User: What is the target, and where does the binder sit?

Model: It is a cytoplasmic protein from Pezizomycotina fungi, possibly a single domain of it. The binder, a nanobody, sits on a site made mostly of loops, with a short helical stretch and a little strand. All structures and outcomes here are predictions from a model, plausible but never measured.

User: These are the sequences, numbered sequentially along each chain rather than by an antibody scheme.

Target: MSEQESSPNYGRPLTDATLTIRVIKSFEYRTCKNAVLHHLDLTTLTAGELKEKVREHVKTMSGWKVYKNLELDTLKLYTKAQGTKTSNLIINMEDKDDSFVFRDDAKTLAEYGCEHETEISFFNWEAYAAFKANPVEKW

Starting nanobody: QVQLQESGGGLVQAGGSLRLSCKASGITLSDYNVTWYRQAPGKERELVALITIFGSTNTVDSVKGRFTISRDNVQNTVYLEMNNLKPEDTAVYYCNAFHIGSGSDYWGQGTQVTVSS

Structure prediction before any mutation:
């Protein structure tokens, strides 16, 4: 009888996961800063609660001064696993009809398909809509 | 008309297996995150497993290694393969199809799973 050996674990369970929240200051200048949140229960944490956790993080943690006045209102899936992580992308634009945007604040992050090490963008909707309509990057 | 129909439930002895199906009409399930929930009498509904529009899957710890979710796009059906069943798995199992972009979701009516000791 083999020892109790599970399959290689690619990540932590949904109930004790880490998320990276890419807080976007500017689409045009590609400025963002990551908030890494640990020990999250994705089966109970809602999108609305995540927004509040990140807003509080931005208000209270050192290093976030230039982000404090942003109107952060929208979460969008940044990665599905590995395929869209490039230094050239400020935000994932591979979705159709904004299908990666989290539109229901009452749904849990697990229901949105988030898992350990999922990256999620957090930004202002109007700035995003303007960027989509005229996707000019400035440096 | 959108409908989700669960099937494959029943009575099984502990250690046994069942495969649940969630077949959709009126929508293309591959455009939806599909989640299996369960609800035992007197308990809150709880998430069991999900498959995303990207095809990635996840299960909660209490059933990890025993339950597997999969999708058959040709049949427009999502499955929950349940192995090594335990009496605590006894519940009504529901599938939910959730469209992230619109926020729309649909529910099936549920299928009973009963695991006897």

Each trial mutates the working design, meaning the best so far. After T57S with G101D, does binding go down?

Model: Yes, it is predicted to go down. The binder's Thr57 grazes target Glu115, and its Gly101, in CDR3, makes a backbone hydrogen bond to target Arg103. The variant has no reliable pose, and neither mutation can be singled out.

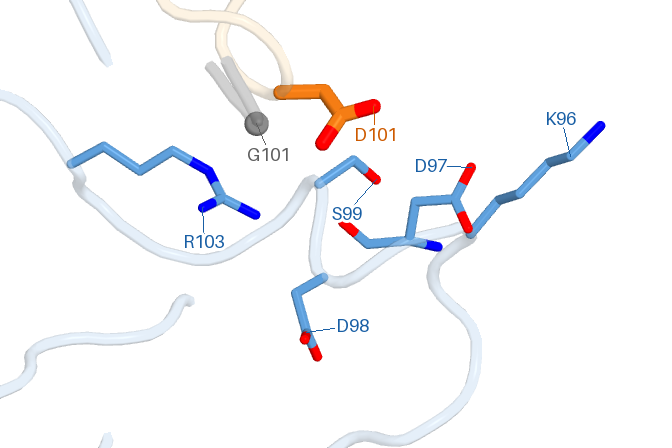
G101D near target Asp97, Ser99 and Arg103, with the old side chain gray, the new one orange and target residues blue. The close-ups each come from a single predicted structure, whose polar contacts are dashed; a bond that most other predictions lack is treated as absent in the text.

User: Would G101Q alone make the binder better?

Model: Probably not; it looks worse. The model cannot place this variant confidently either, so the fate of the bond to target Arg103 is unclear.

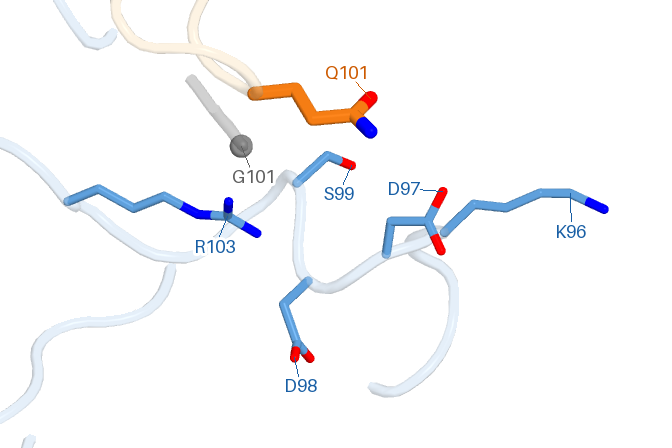
G101Q with target Asp97, Ser99 and Arg103.

User: What's the likely effect of F98L with S102R?

Model: Likely a loss in binding. In CDR3, Phe98 rests against target Lys107 and Tyr112, while Ser102 brushes target Arg103. A smaller side chain at 98 or a positive charge near that arginine could hurt, but the new pose is too uncertain to tell.

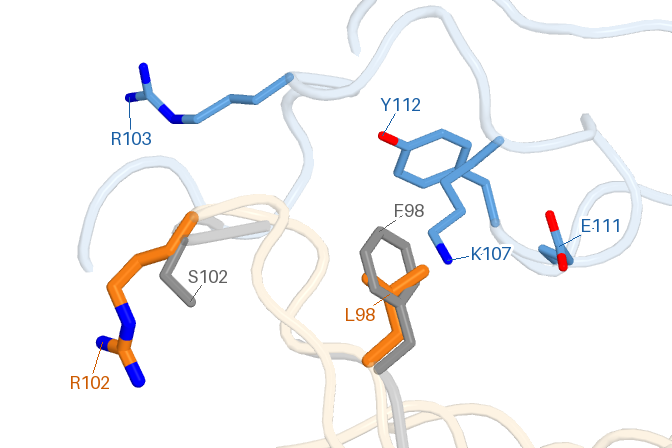
F98L and S102R with target Arg103, Lys107 and Tyr112.

User: N58Y: good idea or bad idea?

Model: Bad idea; predicted binding drops. Asn58, in CDR2, lies against target Leu14 and hydrogen-bonds to Glu115. Tyrosine yields no dependable pose, perhaps because its ring is too bulky here.

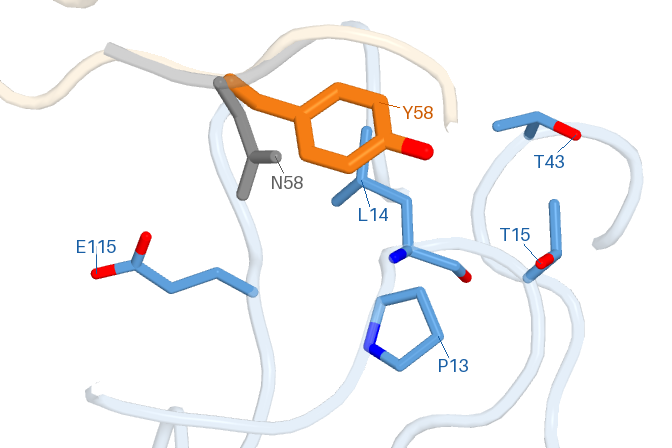
N58Y laid onto the earlier design's pose, with target Leu14 and Glu115.

User: Where does I53M stand relative to the working design?

Model: About level in the predictions, so it is not kept. Ile53, in CDR2, touches target Phe100, while methionine finds no lasting contact. The isoleucine apparently contributes little.

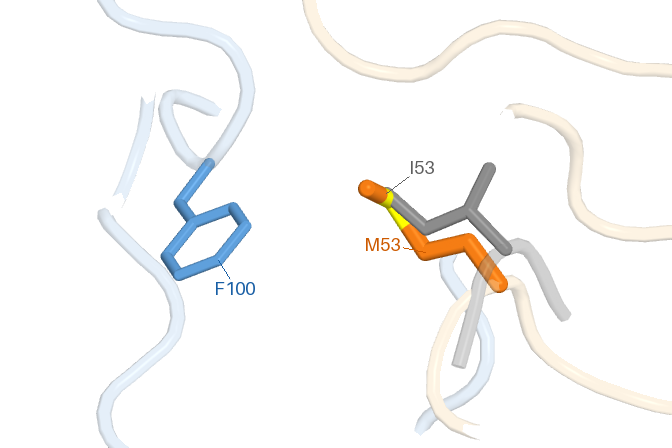
I53M with target Phe100.

User: Assume I100M is introduced. Is binding predicted to drop?

Model: No, it is predicted to rise, and I100M joins the working design. The binder's Ile100, in CDR3, meets target Ser99, Phe100 and Tyr112; methionine keeps just the two rings. Its flexible, unbranched side chain may fit them more comfortably.

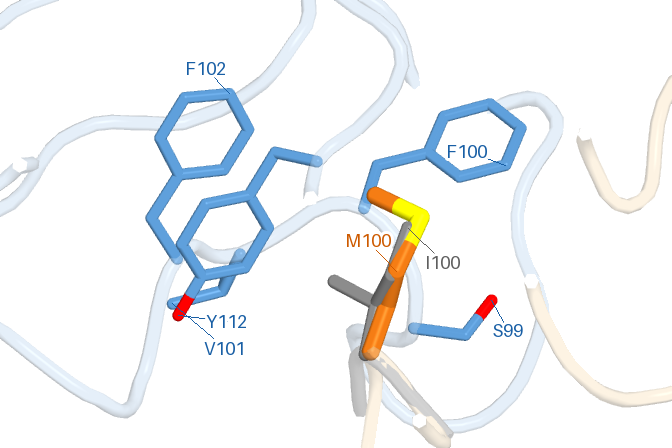
I100M with target Ser99, Phe100 and Tyr112.

User: After I53F, does binding go down?

Model: No, predicted binding goes up sharply, and I53F is carried forward. In the working design Ile53 only skims target Phe100, whereas phenylalanine packs against it. A broad, rigid ring probably supplies contact that isoleucine and methionine cannot.

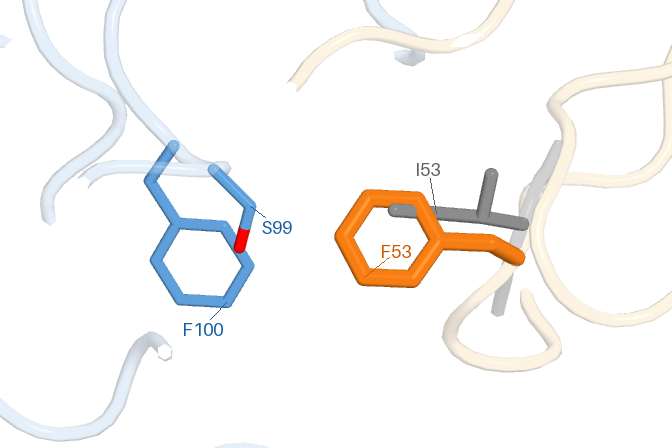
I53F with target Ser99 and Phe100.

User: Would T52S make the binder better?

Model: Probably not; it looks worse. Either residue at this CDR2 position only grazes target Gly113, but with serine the binder's Phe54 trades its contact with target Phe100 for Gly113. Threonine's methyl group may help hold the loop in place.

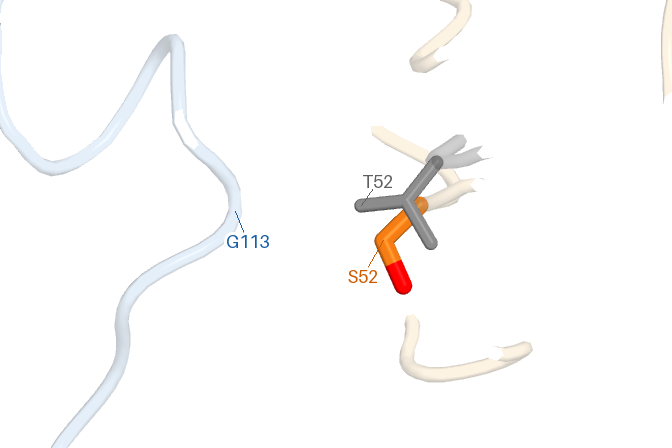
T52S with target Gly113.

User: What's the likely effect of S56L?

Model: Likely no real change, so Ser56 stays. This CDR2 serine has no consistent partner, and leucine reaches target Glu115. A nonpolar group beside a charged residue may simply earn little.

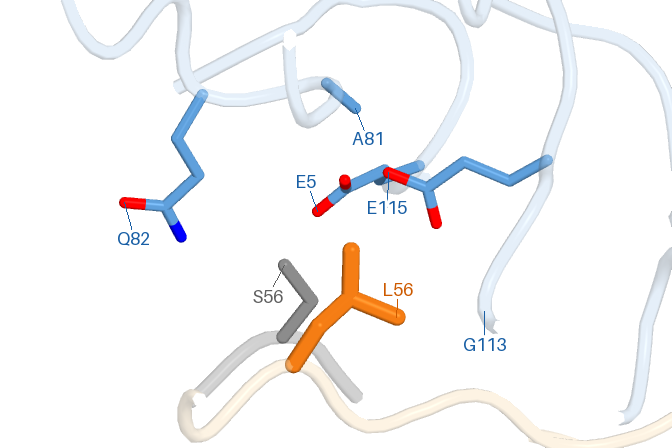
S56L with target Gly113 and Glu115.

User: F53L with G101N: good idea or bad idea?

Model: Bad idea; modelled binding drops steeply. The binder's Leu53 loses the contact with target Phe100, while its Asn101 keeps the backbone bond to Arg103 and adds contact with Ser99. The lost ring is a plausible cause, though this pair cannot prove it.

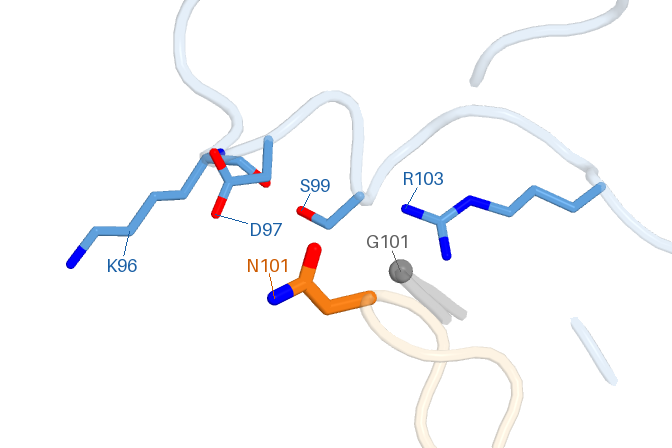
G101N with target Asp97, Ser99 and Arg103.

User: Where does G101E stand relative to the working design?

Model: Level with it in the model, so Gly101 remains. Glutamate preserves the backbone bond to target Arg103 and touches Asp97 and Ser99, and the binder's Phe53 also reaches Ser99. Repulsion from Asp97 may cancel those gains. So this position can take a side chain, at least in the current design.

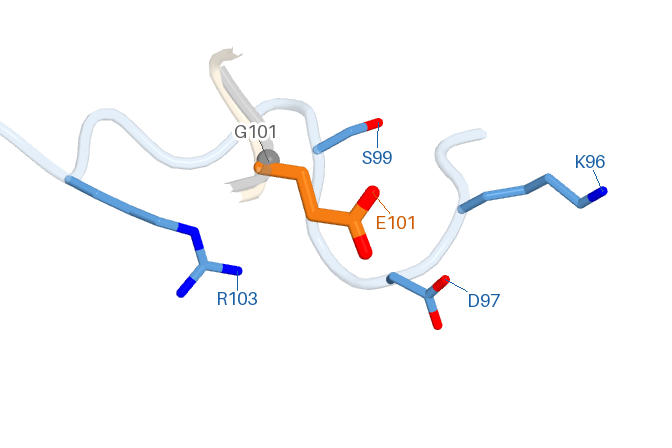
G101E with target Asp97, Ser99 and Arg103.

User: Assume L50Q is introduced. Is binding predicted to drop?

Model: Yes, it is predicted to drop. Leu50, in CDR2, leans on target Glu111. Glutamine instead hydrogen-bonds to the backbone of Ala110 and Glu111, and the binder's Phe54 loses target Phe100. The new bonds apparently do not repay the lost packing.

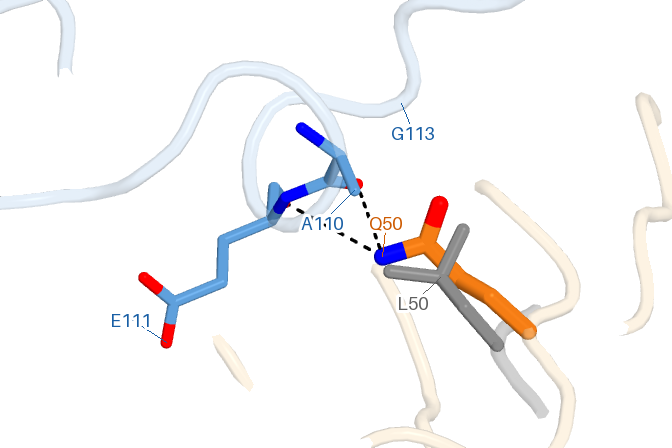
L50Q with target Ala110, Glu111 and Gly113.

User: After F98R, does binding go down?

Model: Yes, predicted binding falls a long way. The binder's Phe98 sits against target Lys107 and Tyr112, and with arginine no trustworthy pose emerges. Removing the ring and putting a positive charge beside a lysine could both contribute.

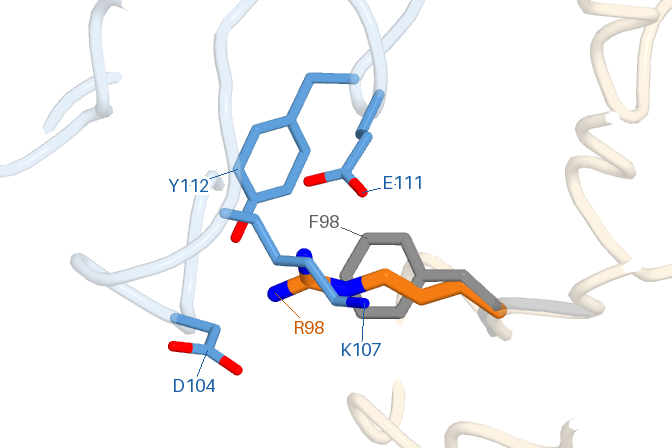
F98R laid onto the earlier design's pose, with target Lys107 and Tyr112.

User: Would T52D make the binder better?

Model: Probably not; it looks much worse. Where Thr52 skims target Gly113, aspartate forms a salt bridge with target Lys80. The binder's Asn33 also gains a bond to the backbone of target Tyr112, and its Phe54 reaches target Thr84. These gains do not explain the loss; as with serine, the loop may miss threonine's shape.

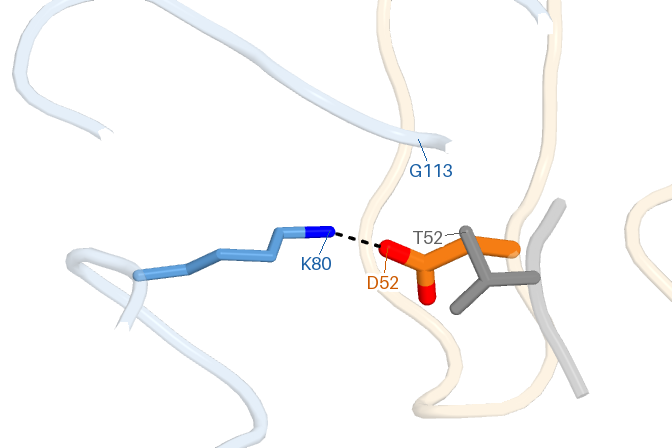
T52D with target Lys80 and Gly113.

User: What's the likely effect of F54W with N58L?

Model: Likely a gain in binding, and both enter the working design. In CDR2, Trp54 keeps phenylalanine's contacts with target Leu77 and Phe100 and adds Gly113. Leu58 gives up the hydrogen bond to target Glu115 but packs against Leu14, Gly113 and Glu115. Broader nonpolar coverage may be the reason, though neither mutation is tested alone.

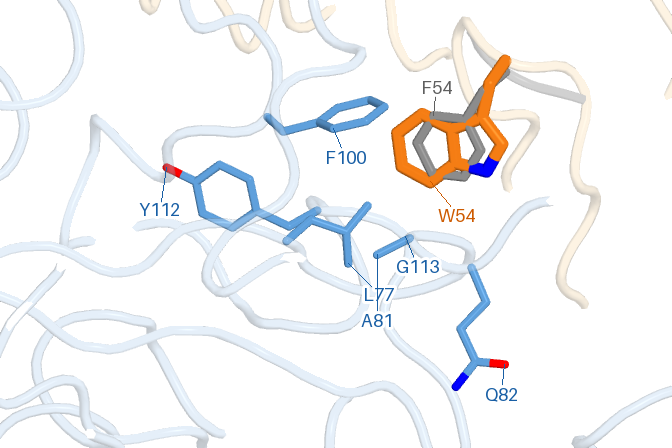
F54W with target Leu77, Phe100 and Gly113.

User: L50V with F53Y: good idea or bad idea?

Model: Neither, really. Predicted binding holds steady, and the pair is not kept. The binder's Val50 loses target Glu111 and only brushes Ala110, while its Tyr53 stays on target Phe100 and hydrogen-bonds to Ser99. Framework Leu47 also picks up target Thr43. Gains and losses may offset each other.

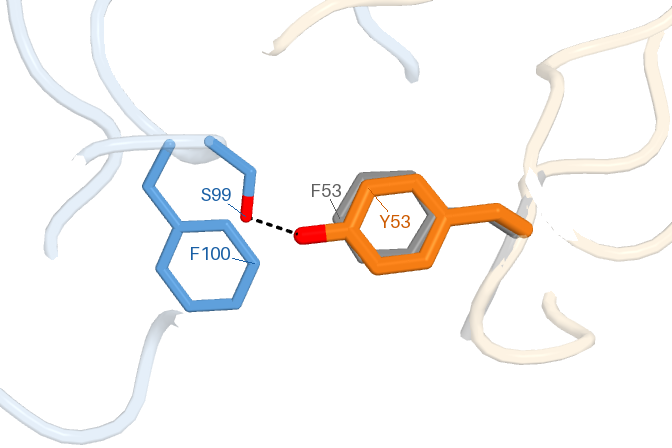
F53Y with target Ser99 and Phe100.

User: Where does L29V with H99G stand relative to the working design?

Model: Predicted to be level, so neither is adopted. Binder positions 29, in CDR1, and 99, in CDR3, have no stable contact with the target before or after, which fits that result.

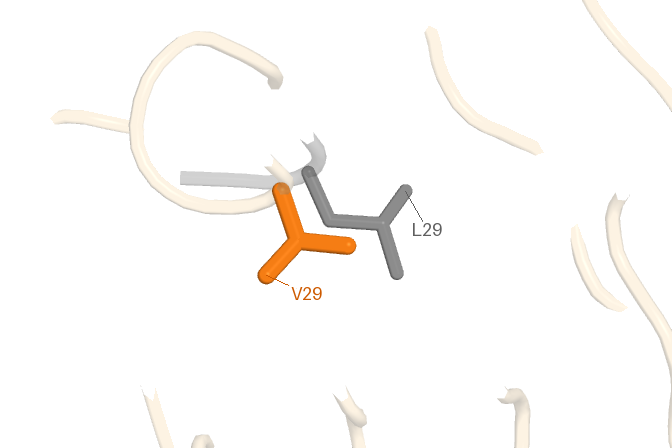
L29V, with no target residue close enough to be drawn.

User: Assume F98L is introduced alone. Is binding predicted to drop?

Model: Yes, it is predicted to drop. Leucine keeps phenylalanine's contacts with target Lys107 and Tyr112 and even adds Glu111. A flat ring probably fits the tyrosine and the lysine's carbon chain better.

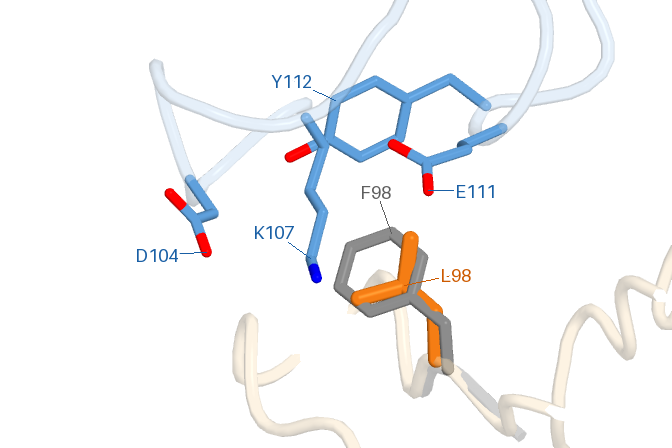
F98L with target Lys107, Glu111 and Tyr112.

User: Which design is best overall?

Model: The one carrying I53F, F54W, N58L and I100M. It is predicted to bind far better than the start, with a confidently modelled interface.

Final nanobody: QVQLQESGGGLVQAGGSLRLSCKASGITLSDYNVTWYRQAPGKERELVALITFWGSTLTVDSVKGRFTISRDNVQNTVYLEMNNLKPEDTAVYYCNAFHMGSGSDYWGQGTQVTVSS

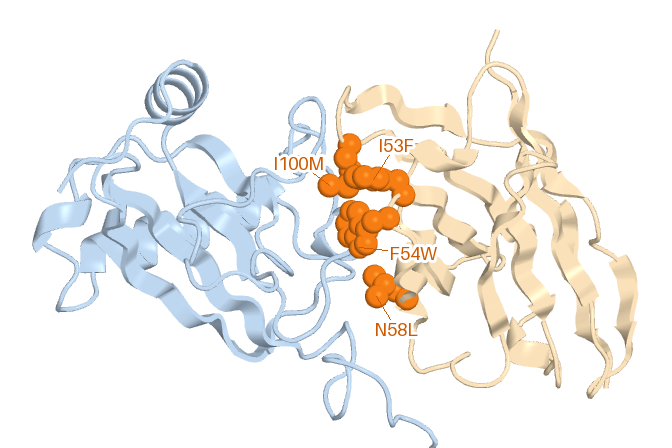
The whole final complex, target pale blue and binder pale orange, with side chains that differ from the start as orange spheres.

User: What does this target want from a binder?

Model: The predictions favor nonpolar packing around target Phe100 and Tyr112. On the binder, that means an aromatic ring at 53, phenylalanine at 98 and methionine at 100, which in the final model also reaches target Phe102. Trp54 and Leu58 are favored as a pair, extending the cover over target Leu77, Gly113 and Leu14. Thr52 and Leu50 are worth keeping.

Polar contacts complete the modelled interface: binder Asn33 and Tyr37 bond to target Glu111, the backbone of binder Gly101 to target Arg103, and binder Asp105 pairs with target Lys107. These positions go untested except for 101, where no replacement shows a benefit.

The predictions disfavor losing the ring at binder position 98 or, less certainly, 53, as well as tyrosine at 58, glutamine at 50, and serine or aspartate at 52. A new hydrogen bond or salt bridge is no guarantee of better predicted binding.